Minibinder design against a Streptacidiphilus DUF35 domain-containing protein

Target sequence: MTTAAELLAGIPELAGAEPVTRVTIPARLEYTHTPGSAQTRFLTALPDKRLLAERCPQCTRVYVPPRGACPTCGVATTEQLELPHTGTVTTFCIVNIAAKGLNIEVPYCYAYVLLDGAHVGLHARVGDVPYADVRIGQRVEAVWNEERLGPSLASISHFRPTGEPDADPESYRRWM

Starting binder: ELELRKTIDDGEMTIDFSEDDDGNRRVQISATFPDEDALFLILVDMTFDKNGRLIYYSSKFIIIFFF

Folding the sequences together gives this model.
């Protein structure tokens, strides 16, 4: 059996080289996704800067993005409605890890935003505010990617503080 | 019906090579793909004995759409 040391002895250009322990290569992913009808309604409204939600007829909870059914009641969410672009931060975290290809300066804030009239949070980045100043209860509004509007969450760049006083905890604590 | 066709050209695959205490060779593959609509997690873990035979294999491919 030929050892690595024996093979390297025949290759002077590799003398003193450390073994490779990690290789990083570019990768390509292609996929097709067919959303359900509720998700399709939500996604196709994003180019028009519309946030479509659905209400459960039984418990009256409002879901955004809609799922077509109420996860609590097990019935279809039959009422369709549009929500405003404003909401309240209900949870957040500060991300300190830069992801390749994600053109966001670290640290950045990732949050659940409870849109006014909704009863579940929407995942979003919070920006245009120092990350240390983000807080639970903070009032925020959507900022749209005007040049990238399409049937994708990429239509929304981030949420930013509105400058309003923090929301009353009674208004959001139940929906955290 | 809406069909979303996506191509992510700026993904990254990392392949890690190591050796365990018994001299078996471990190969760990992970891949990430930047996307605003989904989380992609691809993990492959392989171990080869000293003779180059595959003695352990595990893989996970998880996609979660945020909408």

All structures and effects described here are model-based predictions, and none has been tested experimentally.

Trial 1. In simulations of the complex, the K6R, F67Y variant is predicted to bind less favorably than the parent, here the starting binder. In the parent, Lys6 in the first strand pairs its backbone with target Tyr31, while the terminal Phe67 rests against target His33, Pro35, Gln39 and Leu43. The variant has no reliable pose, so neither new contacts nor blame can be assigned.

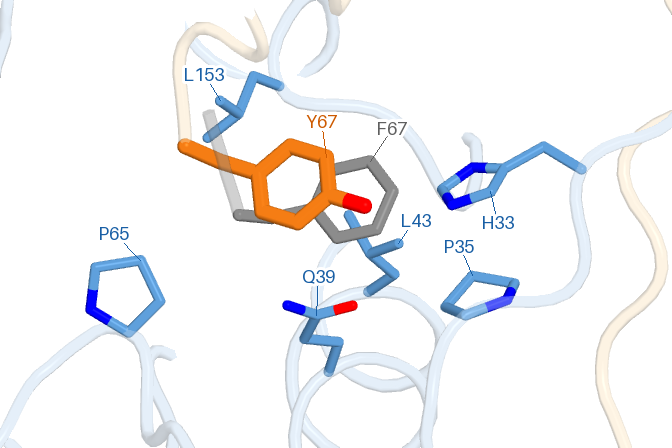
F67Y near target His33, Pro35, Gln39 and Leu43, with the old side chain gray, the new one orange and target residues blue. Dashes in these pictures mark polar contacts in a single prediction; the text counts only contacts that most of the models share.

Trial 2. The binder carrying F66D is predicted to underperform the parent by a wide margin. Phe66, in the C-terminal loop, only grazes target Pro65 and Leu153, and the variant cannot be placed with confidence. Such light contacts do not explain the loss; the ring may support the binder's own structure, or a charge may be unwelcome here.

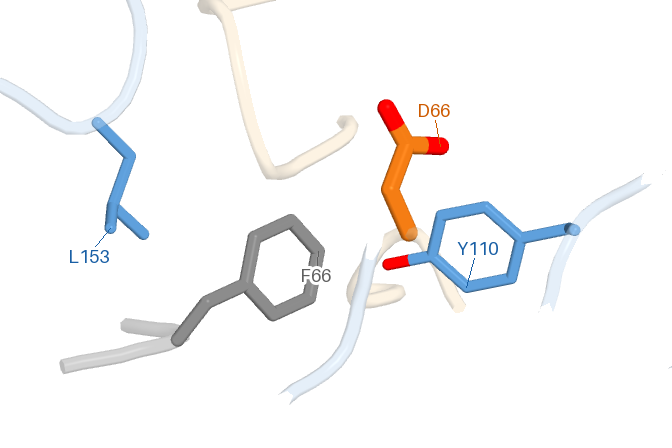
F66D laid onto the parent's pose, with target Tyr110 and Leu153.

Trial 3. With D9I and D35Y, the predicted interaction suffers badly. Binder Asp9, in the turn between the first two strands, forms a salt bridge with target Arg28 that isoleucine cannot make. Asp35, in the third strand, just brushes target Tyr31. The lost charge pair is a plausible cause, but the mutations come together and the variant's pose is uncertain.

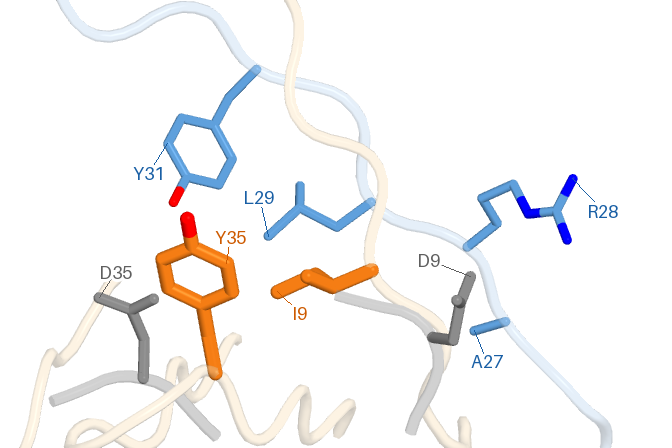
D9I and D35Y with target Ala27, Arg28, Leu29 and Tyr31.

Trial 4. The L2Q variant is computed to bind less favorably than the parent. Leu2, in the N-terminal loop, nestles among target Pro35, Thr40, Leu43 and Pro151, whereas glutamine makes only glancing contacts in this area. Binder Arg5 also trades packing against target Thr32 for a salt bridge with target Glu30. The largely nonpolar patch probably suits a hydrocarbon side chain better than an amide.

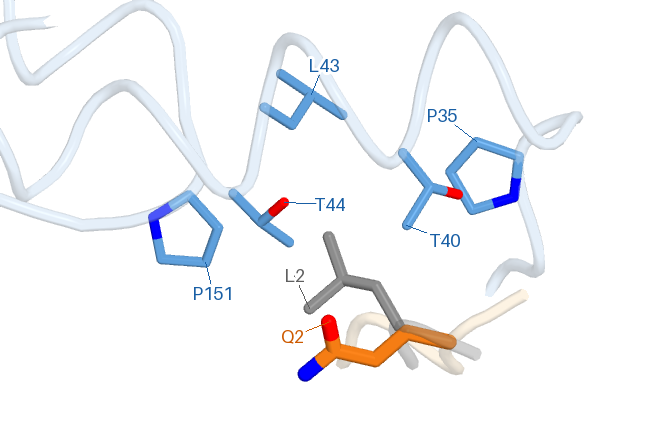
L2Q with target Pro35, Thr40, Leu43 and Pro151.

Trial 5. Carrying F33K and F65Y, the binder is expected to fall far short of the parent. Phe33, in the third strand, covers target Ala27, Arg28 and Leu29, and Phe65, in the fifth, lies against target Tyr31 and His33. No dependable pose emerges. Lysine would replace a ring with a positive charge near Arg28, which may be costly, though the added hydroxyl at 65 could also contribute.

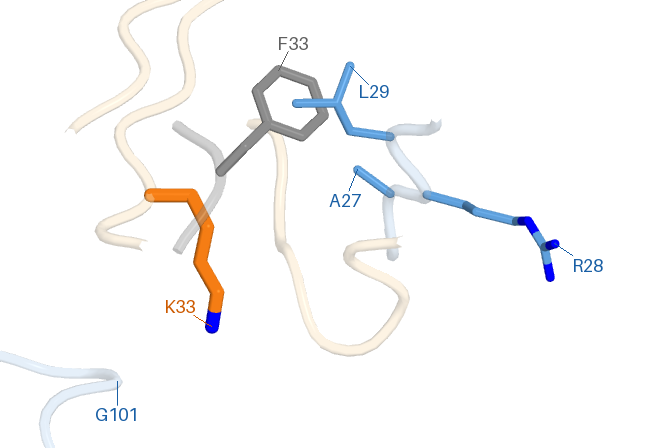
F33K with target Ala27, Arg28 and Leu29.

Trial 6. Under E1P and F65M, the modelled interaction suffers. Binder Glu1 has no steady target contact to lose, while methionine removes the Phe65 ring from target Tyr31 and His33. A flexible chain may fit these aromatic neighbors less well, but the pose is unresolved and the proline cannot be ruled out.

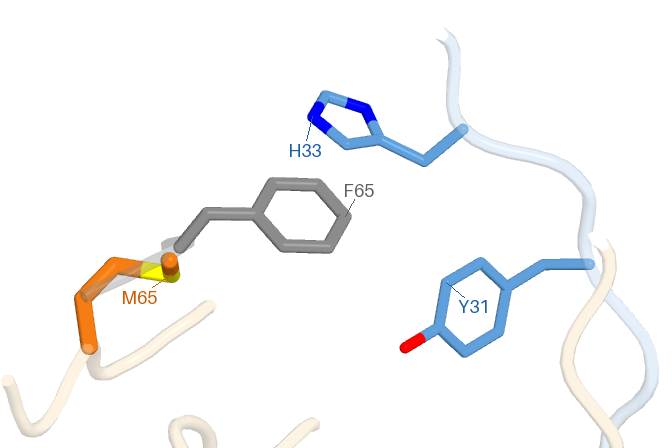
F65M laid onto the parent's pose, with target Tyr31 and His33.

Trial 7. The L2E, D35N variant is predicted to bind much less favorably than the parent. Glutamate puts a charge where Leu2 meets the patch around target Leu43 and Pro151, and asparagine neutralizes binder position 35 beside target Tyr31. Trial 4 makes position 2 the likelier cause, although this variant neither isolates it nor yields a trustworthy pose.

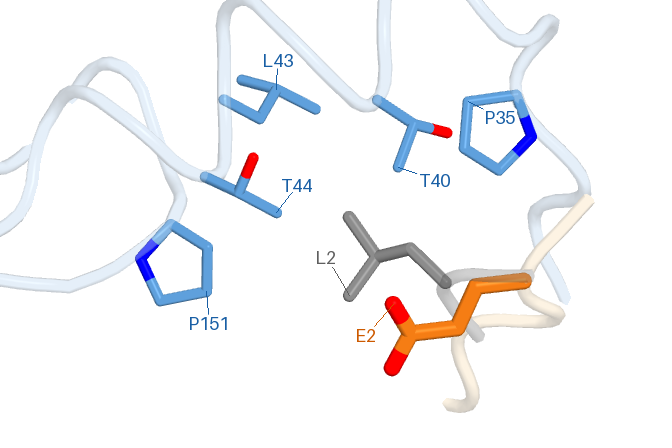
L2E with target Pro35, Thr40, Leu43 and Pro151.

Trial 8. The binder with F65N is predicted to underperform the parent. Its pose is uncertain, but this time the loss belongs to position 65 alone. A small polar amide probably cannot replace the broad nonpolar face that phenylalanine presents to target Tyr31 and His33.

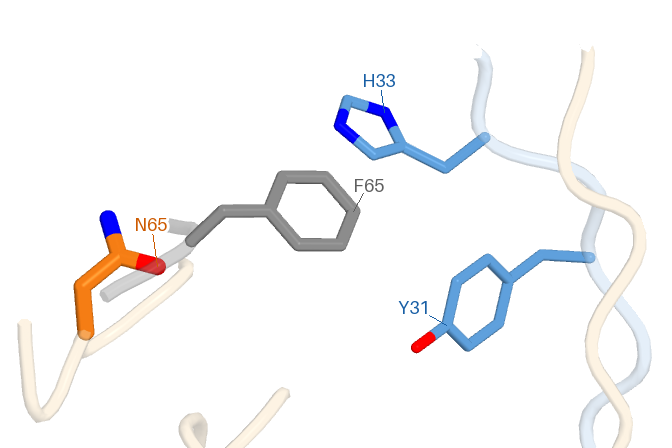
F65N laid onto the parent's pose, with target Tyr31 and His33.

Trial 9. With E3T, the predicted interaction benefits. Glu3, just before the binder's first strand, leans on target Thr32; threonine instead hydrogen-bonds to target Thr34. A short, neutral side chain may suit this threonine-lined stretch, and its branched shape may help extend the strand. The variant becomes the parent.

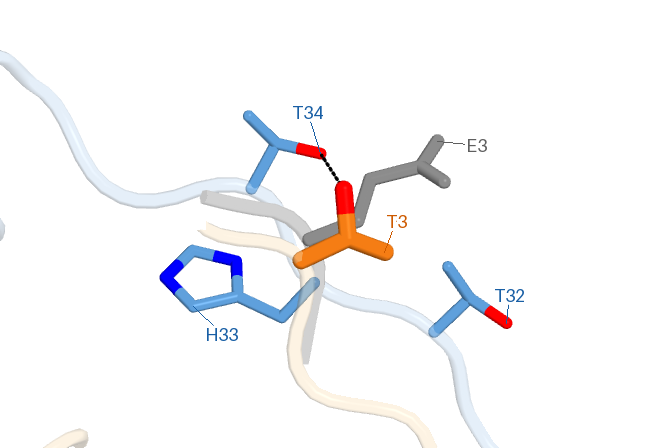
E3T with target Thr32, His33 and Thr34.

Trial 10. In simulations, the G11S variant is predicted to bind more favorably than the parent. Position 11, in the second strand, keeps its backbone hydrogen bond with target Ala27, and neighboring binder Asp10 gains contact with target Lys100. Serine is less flexible than glycine and may steady the strand as it leaves the turn. G11S is carried forward alongside E3T.

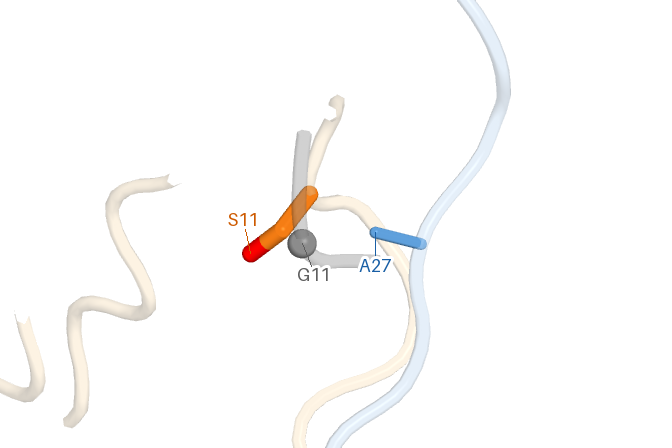
G11S with target Ala27.

Trial 11. The binder bearing F33V and F66D is predicted to trail the parent by a long way. Valine offers less surface than Phe33 to target Ala27, Arg28 and Leu29, and no reliable pose is found. Since F66D alone causes a large loss in trial 2, this result says little about valine at 33.

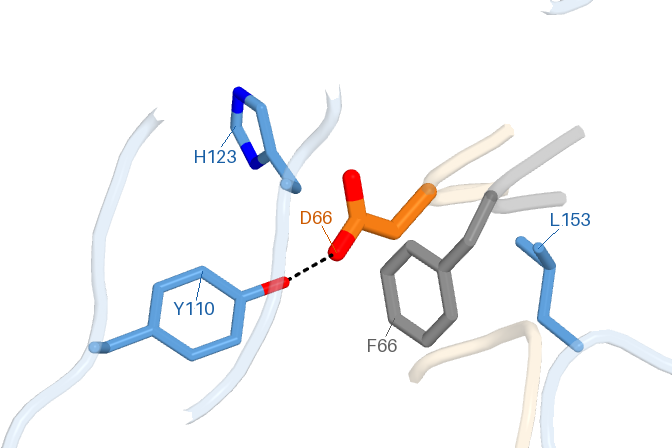
F66D with target Tyr110, His123 and Leu153.

Trial 12. With F67Y alone, the modelled interaction is essentially unaffected. Tyrosine keeps the ring's contacts with target His33, Pro35, Gln39, Phe42, Leu43 and Leu153, loses that with Pro65, and adds a hydrogen bond to His33. Either ring seems acceptable, which points toward K6R as the trouble in trial 1, although the parent has since changed. Phe67 stays.

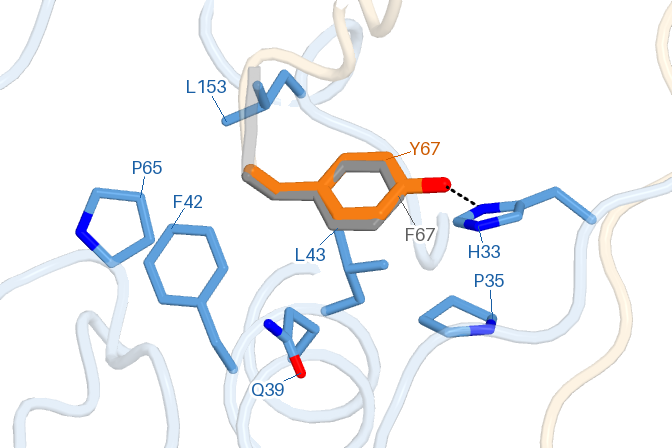
F67Y with target His33, Pro35, Gln39, Phe42, Leu43 and Leu153.

Trial 13. The L2M variant is expected to bind about as favorably as the parent. Methionine fills the same patch as leucine, touching target Pro35, Thr40, Leu43 and Pro151. Binder Asp9 gains packing against target Arg28, while binder Thr3 loses its hydrogen bond to target Thr34. Taken with the glutamine and glutamate variants, this suggests that hydrophobicity matters more here than exact shape. Leu2 stays.

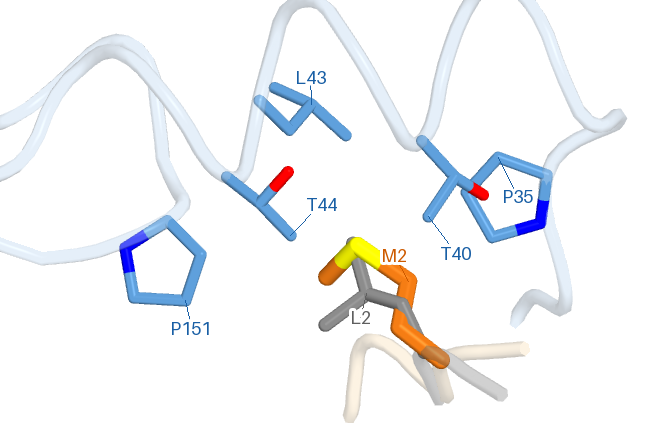
L2M with target Pro35, Thr40, Leu43 and Pro151.

Trial 14. Carrying T14I and P34I, the binder is predicted to outperform the parent. Ile14, in the second strand, lies against target Arg22 as threonine does. In the third strand, Ile34 contacts target Leu102, where proline touches Ala99. Binder Asp35 gains packing against target Tyr31, and binder Asp10 leaves target Lys100. Isoleucine favors strands and adds nonpolar surface, so either mutation could be responsible. Both are carried forward.

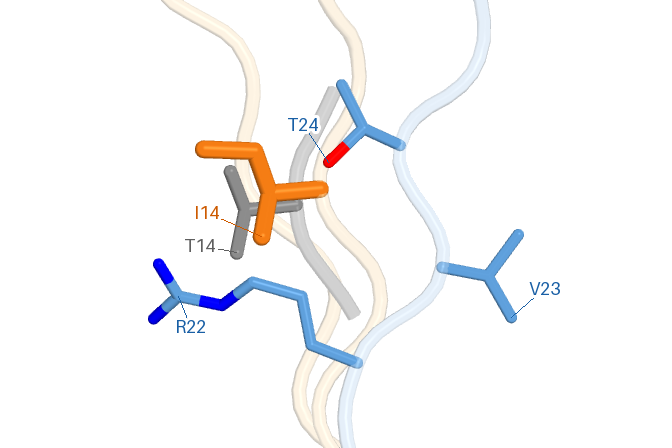
T14I with target Arg22, Val23 and Thr24.

Trial 15. With D37Y, the predicted interaction suffers heavily. Asp37, in the loop after the third strand, hydrogen-bonds to target Ser152 and the backbone of target Leu153. Tyrosine gives up both bonds and lies against target His33 and Leu153. Farther off, binder Leu4 gains contact with His33, but binder Ile8 and Ser11 lose packing and the Asp9 salt bridge disappears. The small carboxylate appears to be an anchor that extra bulk cannot replace.

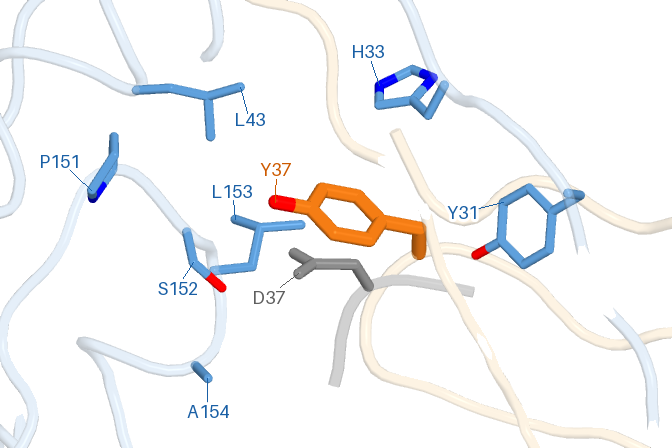
D37Y with target His33, Ser152 and Leu153.

Trial 16. The D16K, D37V variant is computed to bind far less favorably than the parent. In the second strand, Lys16 turns a salt bridge with target Arg22 into a close approach of like charges. Val37 touches target His33 but loses both of aspartate's hydrogen bonds. Binder Glu36 picks up a bond to target Ser152, while binder Thr3 loses its bond to target Thr34. Both mutations look unfavorable, and their shares cannot be separated.

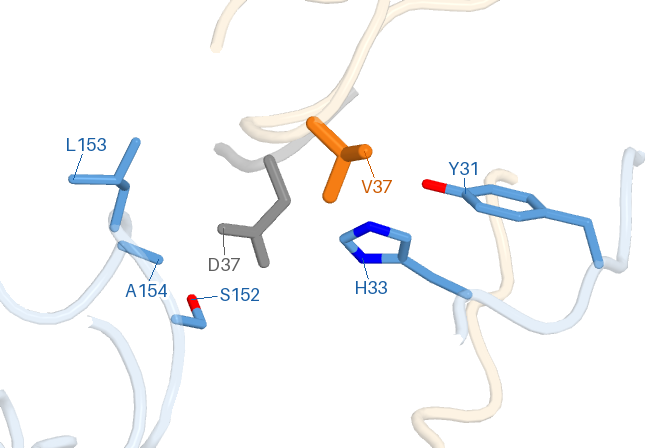
D37V with target His33, Ser152 and Leu153.

The best design overall comes from trial 14 and carries E3T, G11S, T14I and P34I. It has a confidently modelled interface and is predicted to bind far better than the starting binder.

Final binder: ELTLRKTIDDSEMIIDFSEDDDGNRRVQISATFIDEDALFLILVDMTFDKNGRLIYYSSKFIIIFFF

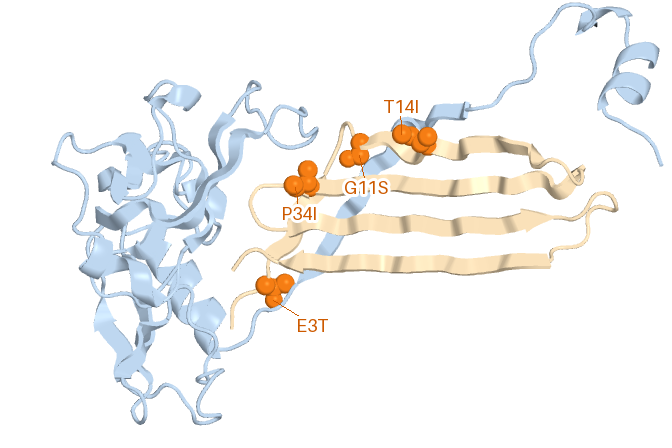
The final complex, with the target pale blue, the binder pale orange and side chains that differ from the start as orange spheres.

The predictions favor a binder that pairs its backbone with the target's strand from Thr21 to His33, through binder positions 4, 6, 8, 11, 13, 15 and 17. Around this pairing they favor threonine at 3, serine at 11, and isoleucines at 14 and 34, the last two tested only together.

Among nonpolar contacts, they favor leucine or methionine at binder position 2 for the patch at target Leu43 and Pro151, phenylalanine at 65 against target Tyr31 and His33, and phenylalanine or tyrosine at 67. Binder Phe33 and Phe40 cover target Leu29, though neither is tested alone.

Among polar contacts, the clearest preference is aspartate at binder position 37, bonded to target Ser152 and Leu153. Binder Asp9, Glu12, Asp16 and Glu36 meet target Arg28, Lys100, Arg22 and Arg148 respectively, so acids look suitable there, on less direct evidence. The predictions argue against polar residues at 2, asparagine at 65, aspartate at 66, hydrophobic replacements at 37 and, probably, a positive charge facing target Arg22.